The target was a GCN5-related N-acetyltransferase from Candidatus Gottesmanbacteria.

Target sequence: MEIRKAELSDIPELTTLGEKLIRYHEKLDRDYYQIKQEFHRYYETFLKEQLVNQHVYFLIAEENNRIIGFNISYLKPLFSWFVISTVGHISFIYVDDNFRGKKVGKKLIEQTVSWFREKGVKYIETFVDENNFPGKNAWKSYGFKEFKKYLRFDF

Starting minibinder sequence: MIEEILEKIKEDVKKLAKEKYGGEISVKNLVEYIKEKYKILDVASNEYSAFPLSLEIKDEKGRVFVLGVYLQDGIVKDLWAVEEN

A model of the two together, with the target as the first chain:
């Protein structure tokens, strides 16, 4: 297994994997995560932006010329009145189901944490859905702790 | 190509920013500049965070691209661009 930065040639495969990740979340909240028929066009453009955005760290894990995991993280600005002006944020992490238990996610996160440390951030944040129990357990195993709640009102 | 378009936008924005507020431009003034030269087709943003703001725009030749905008407190800090397929 090799971890490297994503490249333009990776985008078709990453678009397919990104769809799988979002489809997983549809199972958690069908209507909230419902995607458009044009999803591949939108997501491909989004991935291209991540490749050229210098505030983004975009890693893939590769084995046998296949992408078995990826991580997209970025430097998130806070409101200008806070002393801490920037934090790390991990937007996406995907690990192939067939590679669970092989520490793919842990290795991706370790390298991402190292990058954030080089950038000098004090905190690294992420979101995980309340009923995504495998995701919550994974983040806890990476050393993350809950620090605030995100609340939604449904009509 | 897209690099030439991005560099033109960056150069124009840098000049405009110097005229108004000591070298920085607000997102409002960036959008005004973009509207003068391009057609805005769509806007995407995340109100929780000033990152990223993306403008889907069309030039005179019908090329569609996305201009990404890195914001802090409504001020433009960085720009990037990608072509749409």
């Amino acid at each position: 297994m090799e971890i490297r930065k994503a490249e333009l040639s990776d985008i078709p495969e990453l678009t397919t994997l990104g769809e799988k990740l979002i489809r997983y979340h549809e199972k958690l909240d069908r209507d909230y995560y419902q995607i458009k028929q044009e999803f591949h066009r939108y997501y491909e453009t989004f991935l291209k932006e991540q490749l050229v955005n210098q505030h983004v760290y975009f890693l893939i894990a590769e084995e046998n010329n296949r992408i078995i995991g990826f991580n997209i993280s970025y430097l998130k600005p806070l409101f200008s009145w806070f002393v801490i002006s920037t934090v790390g944020h991990i937007s996406f992490i995907y690990v192939d189901d067939n590679f669970r238990g092989k520490k793919v996610g842990k290795k991706l996160i370790e390298q991402t944490v190292s990058w954030f440390r080089e950038k000098g951030v004090k905190y690294i944040e992420t979101f995980v859905d309340e009923n995504n129990f495998p995701g919550k357990n994974a983040w806890k195993s990476y050393g993350f702790k809950e620090f605030k709640k995100y609340l939604r009102f449904d009509f | 190509m897209i690099e030439e378009i991005l560099e033109k936008i960056k150069e124009d924005v840098k000049k405009l920013a110097k005229e108004k507020y000591g070298g920085e431009i607000s997102v409002k003034n960036l959008v005004e500049y973009i509207k003068e030269k391009y057609k805005i087709l769509d806007v995407a943003s995340n109100e929780y965070s000033a990152f990223p703001l993306s403008l889907e725009i069309k030039d005179e030749k019908g090329r569609v691209f996305v201009l990404g905008v890195y914001l802090q407190d409504g001020i433009v800090k960085d720009l990037w661009a990608v072509e749409e397929n």

Every structure and binding effect described here came from computation, not from measurement.

## Candidate 1: V66A

V66A was predicted to be harmless, with no gain either, so the starting design remained the incumbent. Val66, on the binder's third strand, had rested against Thr45 and Glu49 of a target helix, and alanine only grazed them. In this setting, the packing from valine's two extra methyl groups seemed dispensable.

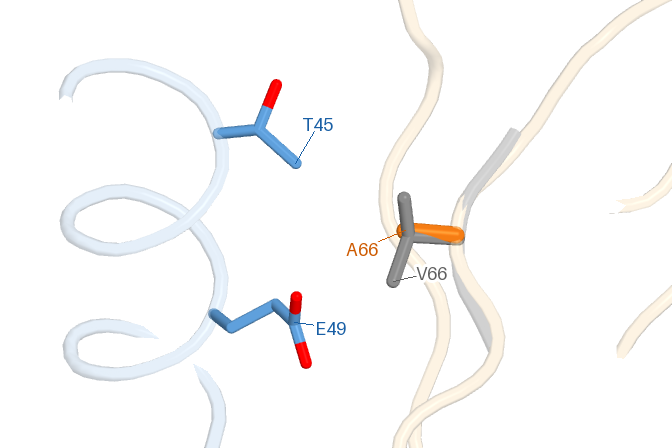
V66A is shown with the old side chain in gray, the new one in orange, and target residues Thr45 and Glu49 in blue. Here and below, any dashes link polar atoms that lie close in one sampled model; the text counts only contacts that most of the models share.

## Candidate 2: E56I

E56I was expected to reduce affinity and was not kept. On the binder's second strand, Glu56 had formed a salt bridge with the target's Arg41. The candidate could not be placed reliably on the target, but isoleucine has no charge to offer an arginine, so losing that pairing was the likely cost.

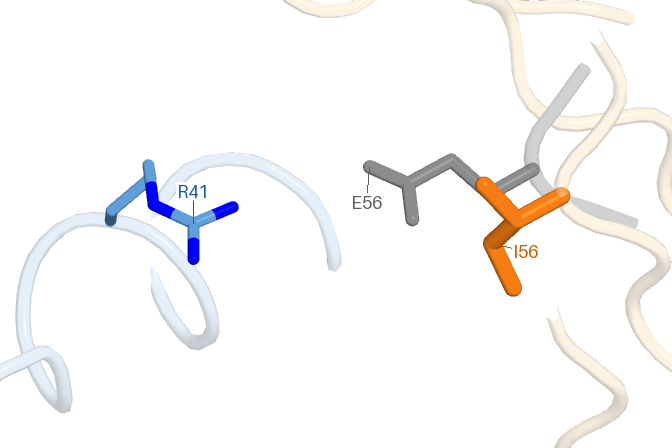
E56I is shown beside the target's Arg41.

## Candidate 3: S54Y+Y70N+A81F

With S54Y+Y70N+A81F, predicted binding was far weaker. In the incumbent, binder Ser54 hydrogen-bonded to target Glu49, while binder Tyr70 lay against the target's His55 and Pro77 and bonded to the backbone of its Leu75. Binder Ala81 only brushed target Val52.

No dependable pose emerged. Two small side chains had become bulky and an aromatic ring had gone, so crowding and lost packing were both plausible, and no single edit could be blamed.

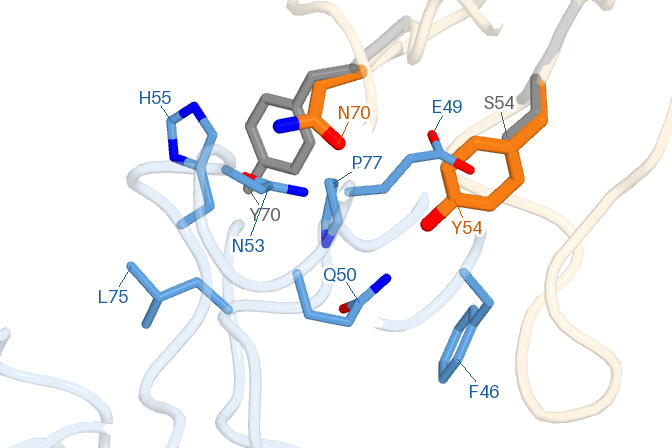
Y70N and S54Y are laid onto the earlier design's pose, near target residues including Glu49, His55, Leu75 and Pro77.

## Candidate 4: A81G

A81G was predicted to impair binding. Ala81, on the binder's fourth strand, had scarcely reached target Val52, and the candidate gave no trustworthy pose, so contacts explained little. Glycine makes a backbone more flexible and may have loosened the strand.

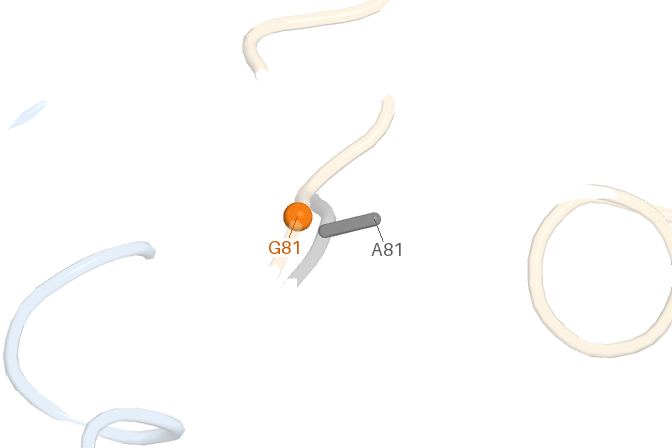
A81G is shown with no target residue near enough to draw.

## Candidate 5: E83D

E83D was expected to enhance affinity, and this candidate became the incumbent. The edit kept the negative charge on the binder's fourth strand while shortening the side chain by one carbon. Both residues made only glancing contact with target Lys48, so the contacts did not account for the gain.

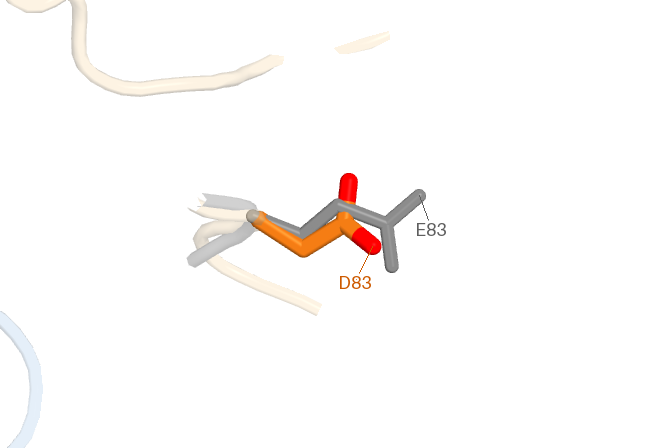
E83D is shown with no target residue within drawing range.

## Candidate 6: S54Q+E56M+E84L

The candidate carrying S54Q+E56M+E84L was expected to be a much weaker binder. The binder's Glu56 and Glu84 had both formed salt bridges with target Arg41. Glu84 had also hydrogen-bonded to target Thr45, and binder Ser54 to target Glu49.

The new complex could not be modelled with confidence. Removing both acidic partners of the arginine was a reasonable suspect, though the longer side chain at binder position 54 might also have contributed.

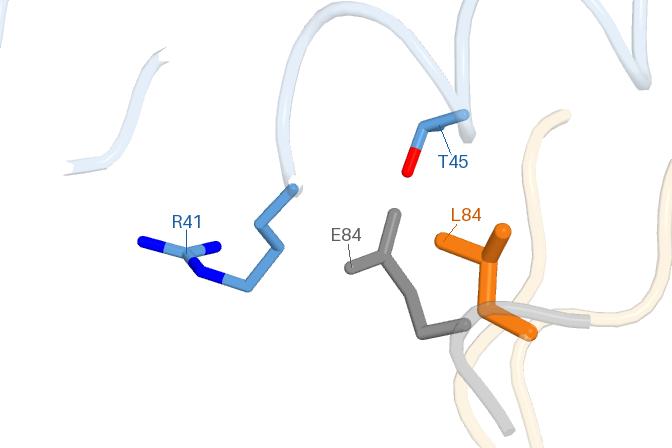
E84L is shown with the target's Arg41 and Thr45.

## Candidate 7: E84L

On its own, E84L was predicted to be harmful, though less so than the triple edit. Leucine in this binder loop still leaned on target Thr45, but could neither hydrogen-bond to it nor pair with target Arg41. Elsewhere, binder Trp80 lost its hydrogen bond and packing with target Glu49. Nonpolar contact apparently did not make up for these losses, and the incumbent stayed.

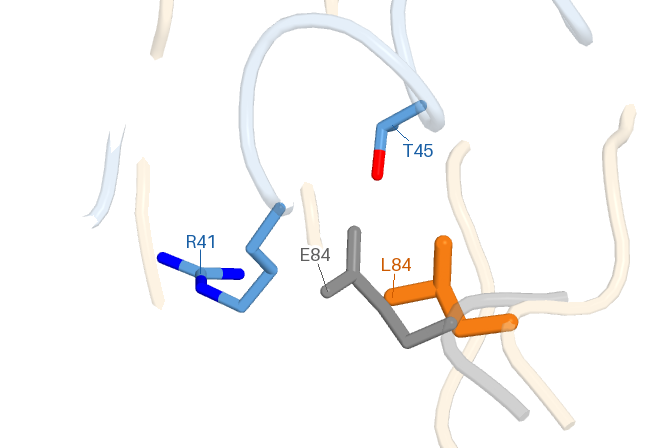
The single edit E84L appears beside target residues Arg41 and Thr45.

## Candidate 8: V66A

V66A, now made alongside binder Asp83, was expected to reduce affinity. Binder Val66 had still been resting on target Thr45 and Glu49, and with alanine no reliable pose was found. An edit that had been neutral was therefore unfavorable in a design differing only by E83D. The contacts did not reveal why.

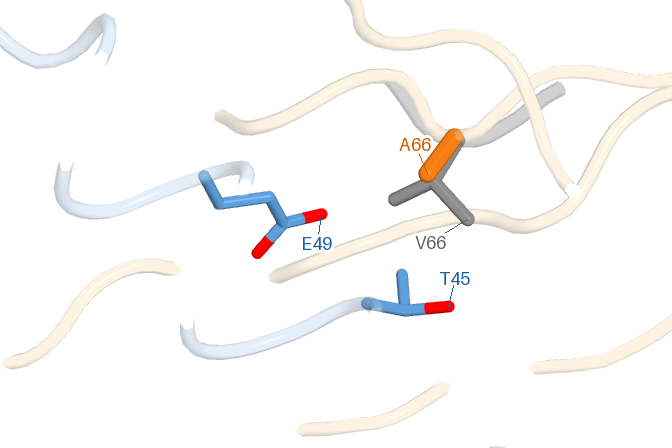
V66A is shown next to the target's Thr45 and Glu49.

## Candidate 9: I25M+F51S+W80V

I25M+F51S+W80V was predicted to improve binding greatly, and all three edits joined E83D in the new incumbent. Binder position 25, in a loop, had no consistent target contact before or after. Phe51, in another binder loop, had pressed on target Glu49 and Gln50, whereas serine only skimmed target Glu49 and Asn53. On the binder's fourth strand, Val80 kept tryptophan's packing against target Val52 and Asn53 but gave up its contacts with Glu49, including a hydrogen bond.

Binder Val66 also lost its packing on target Glu49, and binder Gln72 its bond to the backbone of target Ser85. So why would a design that shed contacts do better? Perhaps the large aromatic side chains had crowded the target helix around Glu49. That remained an inference, since none of these edits was tried alone.

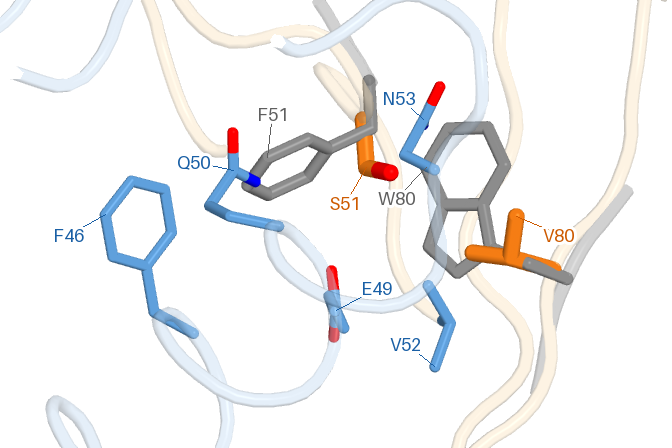
W80V and F51S are shown with target residues Phe46, Glu49, Gln50, Val52 and Asn53.

## Candidate 10: A50S+Q72N+N85Q

A50S+Q72N+N85Q made predicted binding much weaker. Binder Ala50 had sat against target Tyr74, and binder Gln72 had touched target Pro77 while bonding to the backbone of target Leu78. The backbone of binder Asn85 had bonded to target Lys48. A shorter amide at position 72 might have fallen short of its partner, but with three edits and no credible pose, the cause stayed open.

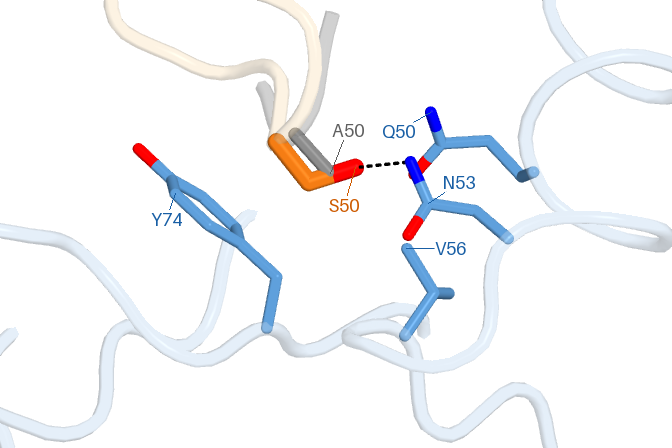
A50S is shown among the target's Gln50, Asn53, Val56 and Tyr74.

## Candidate 11: A50G

A50G left predicted binding about the same and was not carried forward. The binder loop traded alanine's packing on target Tyr74 for backbone hydrogen bonds to target Gln50 and Asn53. The backbone bond to Tyr74 passed from binder Ser49 to binder Glu47, which also gained contact with target Phe127, while binder Tyr48 settled against target Ser91. The gains and losses appeared to cancel.

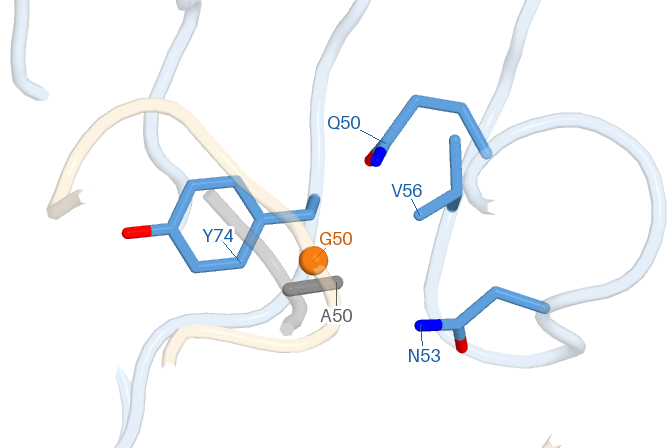
A50G appears with target residues Gln50, Asn53, Val56 and Tyr74.

## Candidate 12: Y70L

Y70L was predicted to be very harmful. Leucine on the binder's third strand kept contact with target His55, but lost the packing on target Pro77 and the hydrogen bond to the backbone of target Leu75. Binder Asp78 also lost its hold on His55. The site seemed to need more than hydrophobic bulk: tyrosine offers a flat ring, well suited to lying against proline, and a hydroxyl that can reach a backbone.

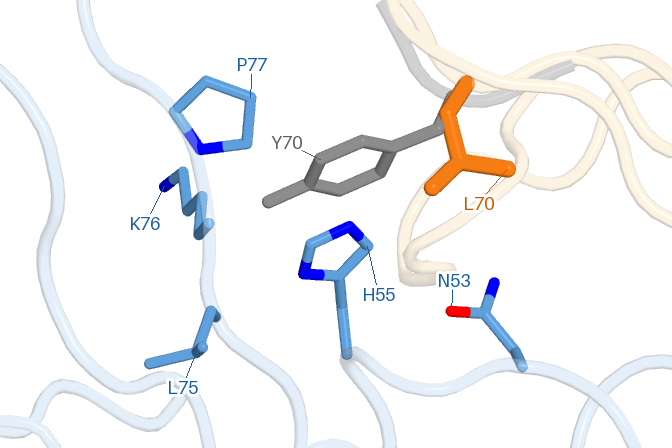
Y70L is shown with the target's Asn53, His55, Leu75, Lys76 and Pro77.

## Candidate 13: E56D

The E56D candidate was expected to be a weaker binder. Aspartate kept the charge, yet lost the salt bridge to target Arg41 and found no lasting contact in its place. Binder Ser54 also lost its bond to target Glu49. New hydrogen bonds, including binder Glu47 to target Tyr150 and binder Ser51 to target Asn53, evidently did not compensate. Taken with E56I, this suggested that the position needed both charge and reach.

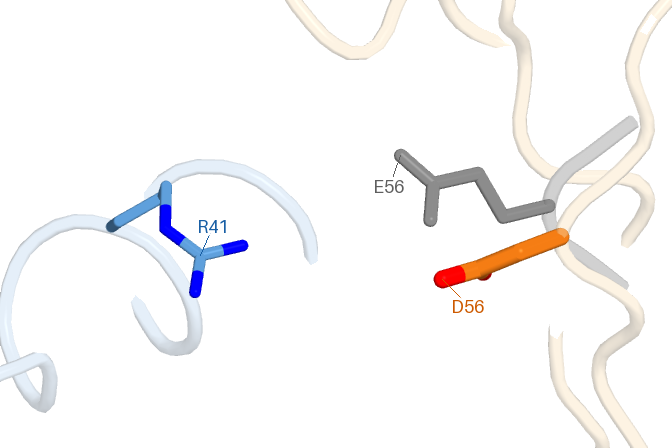
E56D is shown near target Arg41.

## Candidate 14: D83E

The reversal D83E was predicted to impair binding, so aspartate stayed. Binder Asp83 had grazed target Lys48, while glutamate held no steady contact. Elsewhere, the bond from binder Ser54 to target Glu49 disappeared, although other contacts formed, including binder Val80 against that same glutamate. Comparisons in both directions now favored aspartate, without a clear local explanation.

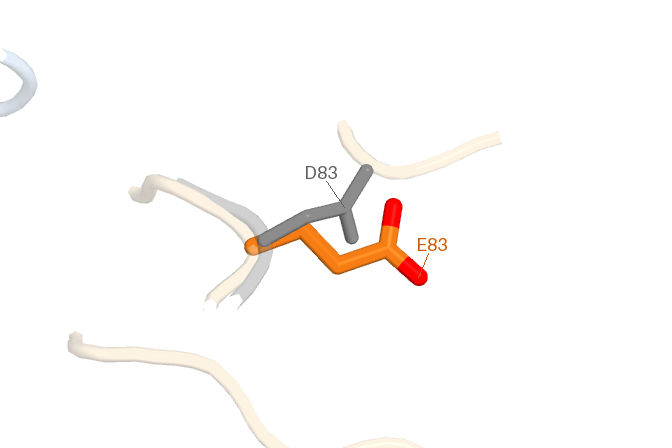
D83E is shown with no target residue close enough to include.

## Candidate 15: V66A

V66A, made this time in the design carrying I25M+F51S+W80V+E83D, was expected to enhance affinity greatly and gave the new incumbent. Binder Val66 had rested on target Thr45, and alanine only brushed that residue and target Glu49. The larger changes lay elsewhere. Binder Asp42 gained a salt bridge with target Arg41 as binder Glu84 lost its own, binder Ala44 met target Tyr42, and binder Ser51 packed against target Glu49.

The smaller side chain may have let the binder's sheet settle differently on the helix, engaging the first strand, perhaps only once the aromatics at positions 51 and 80 were gone. The same edit had now been neutral, unfavorable and strongly favorable, depending on the sequence around it.

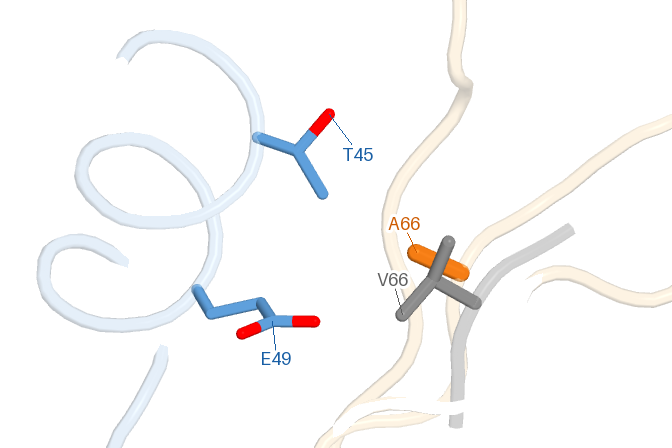
V66A appears alongside target residues Thr45 and Glu49.

## Candidate 16: D73S

D73S was predicted to be harmless but brought no advantage, and the incumbent stood. In a binder loop, Asp73 had lain against target Phe79 and hydrogen-bonded to both the backbone and side chain of target Ser80. Serine barely reached those residues or target Leu78. The bonds may have been worth little overall, as often happens when water can satisfy the same groups.

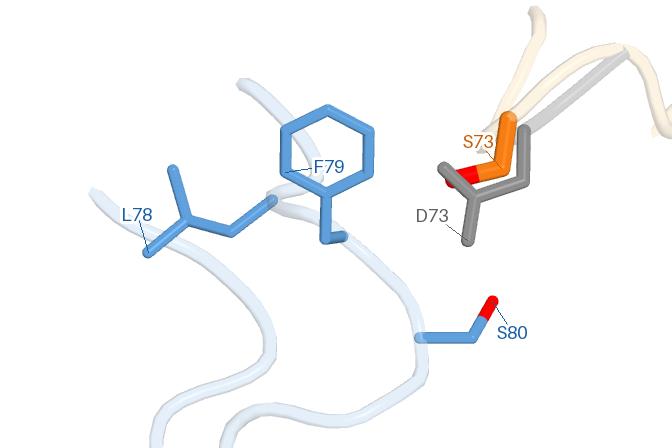
D73S is shown with the target's Leu78, Phe79 and Ser80.

## Candidate 17: D42Y+D73L+V82W

D42Y+D73L+V82W was expected to reduce affinity sharply. Binder Asp42 had paired with target Arg41 and both bonded to and packed against target Tyr42. Binder Asp73 had engaged target Phe79 and Ser80, and binder Val82 had sat against target Lys48 and Glu49.

No convincing pose was obtained. The loss of a salt bridge or the bulk of tryptophan against the helix could have been responsible, and tolerance of serine at position 73 did not clear leucine.

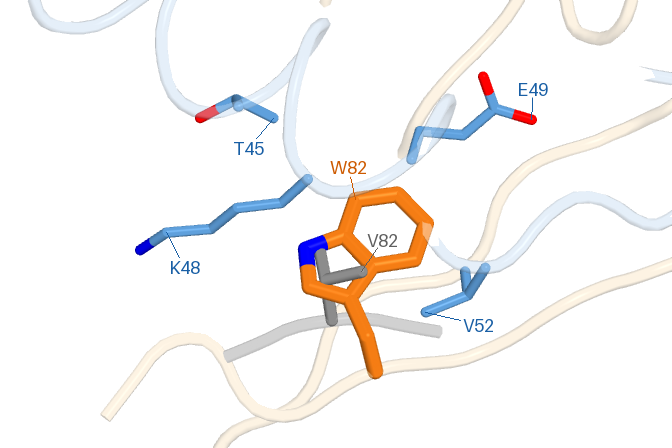
V82W is shown with target residues Thr45, Lys48, Glu49 and Val52.

## Candidate 18: S49V

After S49V, predicted binding was far weaker. Valine kept both of the loop serine's contacts, the packing on target Phe46 and the backbone bond to target Tyr74. Its neighbors, however, let go: binder Ala44 of target Tyr42, binder Asn46 of target Phe46, and the backbone of binder Ala50 of target Asn53. A branched, nonpolar side chain may have disturbed the loop shape that supported those contacts.

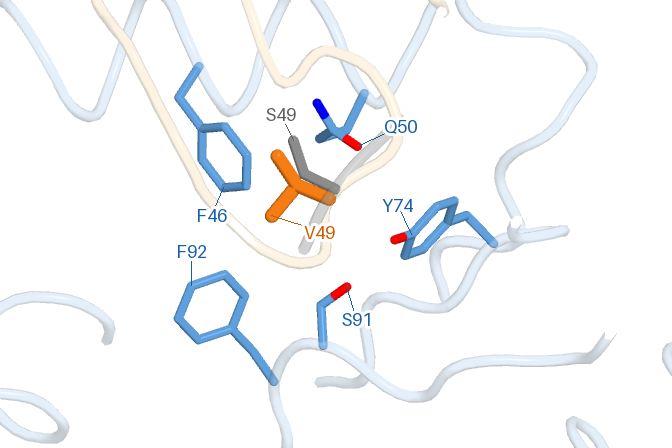
S49V is shown among the target's Phe46, Gln50, Tyr74, Ser91 and Phe92.

## Candidate 19: L67I

L67I was expected to leave affinity essentially unchanged and was not adopted. On the binder's third strand, leucine and isoleucine alike hardly touched target Glu49, consistent with a conservative swap at a position with little role in the interface.

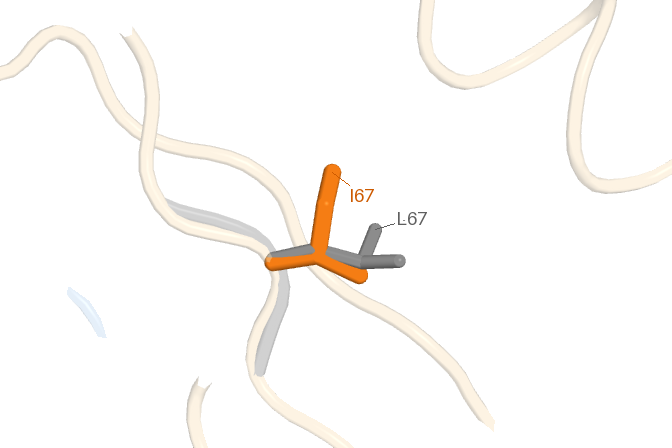
L67I is shown with no target residue near enough to appear.

## The design and what the predictions favored

The best design overall was candidate 15, which carried I25M+F51S+V66A+W80V+E83D. Its interface was modelled with confidence, and it was predicted to bind much more strongly than the starting design.

Final sequence: MIEEILEKIKEDVKKLAKEKYGGEMSVKNLVEYIKEKYKILDVASNEYSASPLSLEIKDEKGRVFALGVYLQDGIVKDLVAVDEN

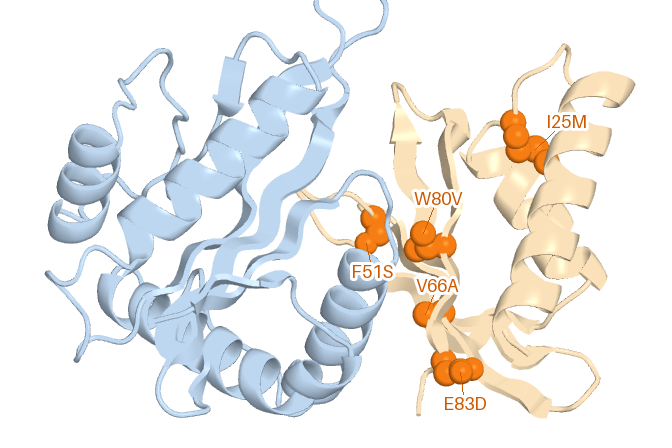
The whole final complex is shown with the target in pale blue, the binder in pale orange, and the side chains that differ from the start as orange spheres.

The predictions favored acidic partners for the target's Arg41: a full-length glutamate at binder position 56, joined in the final design by Asp42. Binder Glu84, which ended up bonded to target Thr45, was preferred to leucine. Against the target's His55, Leu75 and Pro77, they favored the ring and hydroxyl of binder Tyr70. Binder Gln72 and Asp78 added hydrogen bonds nearby, though neither was tested alone, while binder position 73 accepted serine.

Along the target helix, the favored binder surface was made of small side chains: Ala44, Ser51, Ser54, Ala66, Val80 and Val82. Alanine at 66 paid off only after Met25, Ser51 and Val80 had arrived together. Serine suited binder position 49, beside target Phe46 and Tyr74, and aspartate was preferred at position 83 for reasons the contacts left unclear.

In the binder, the predictions argued against neutralizing or shortening Glu56, replacing Tyr70 with leucine, and putting valine at 49 or glycine at 81. Combinations that added large aromatics near the target helix also fared badly, although those edits were never separated.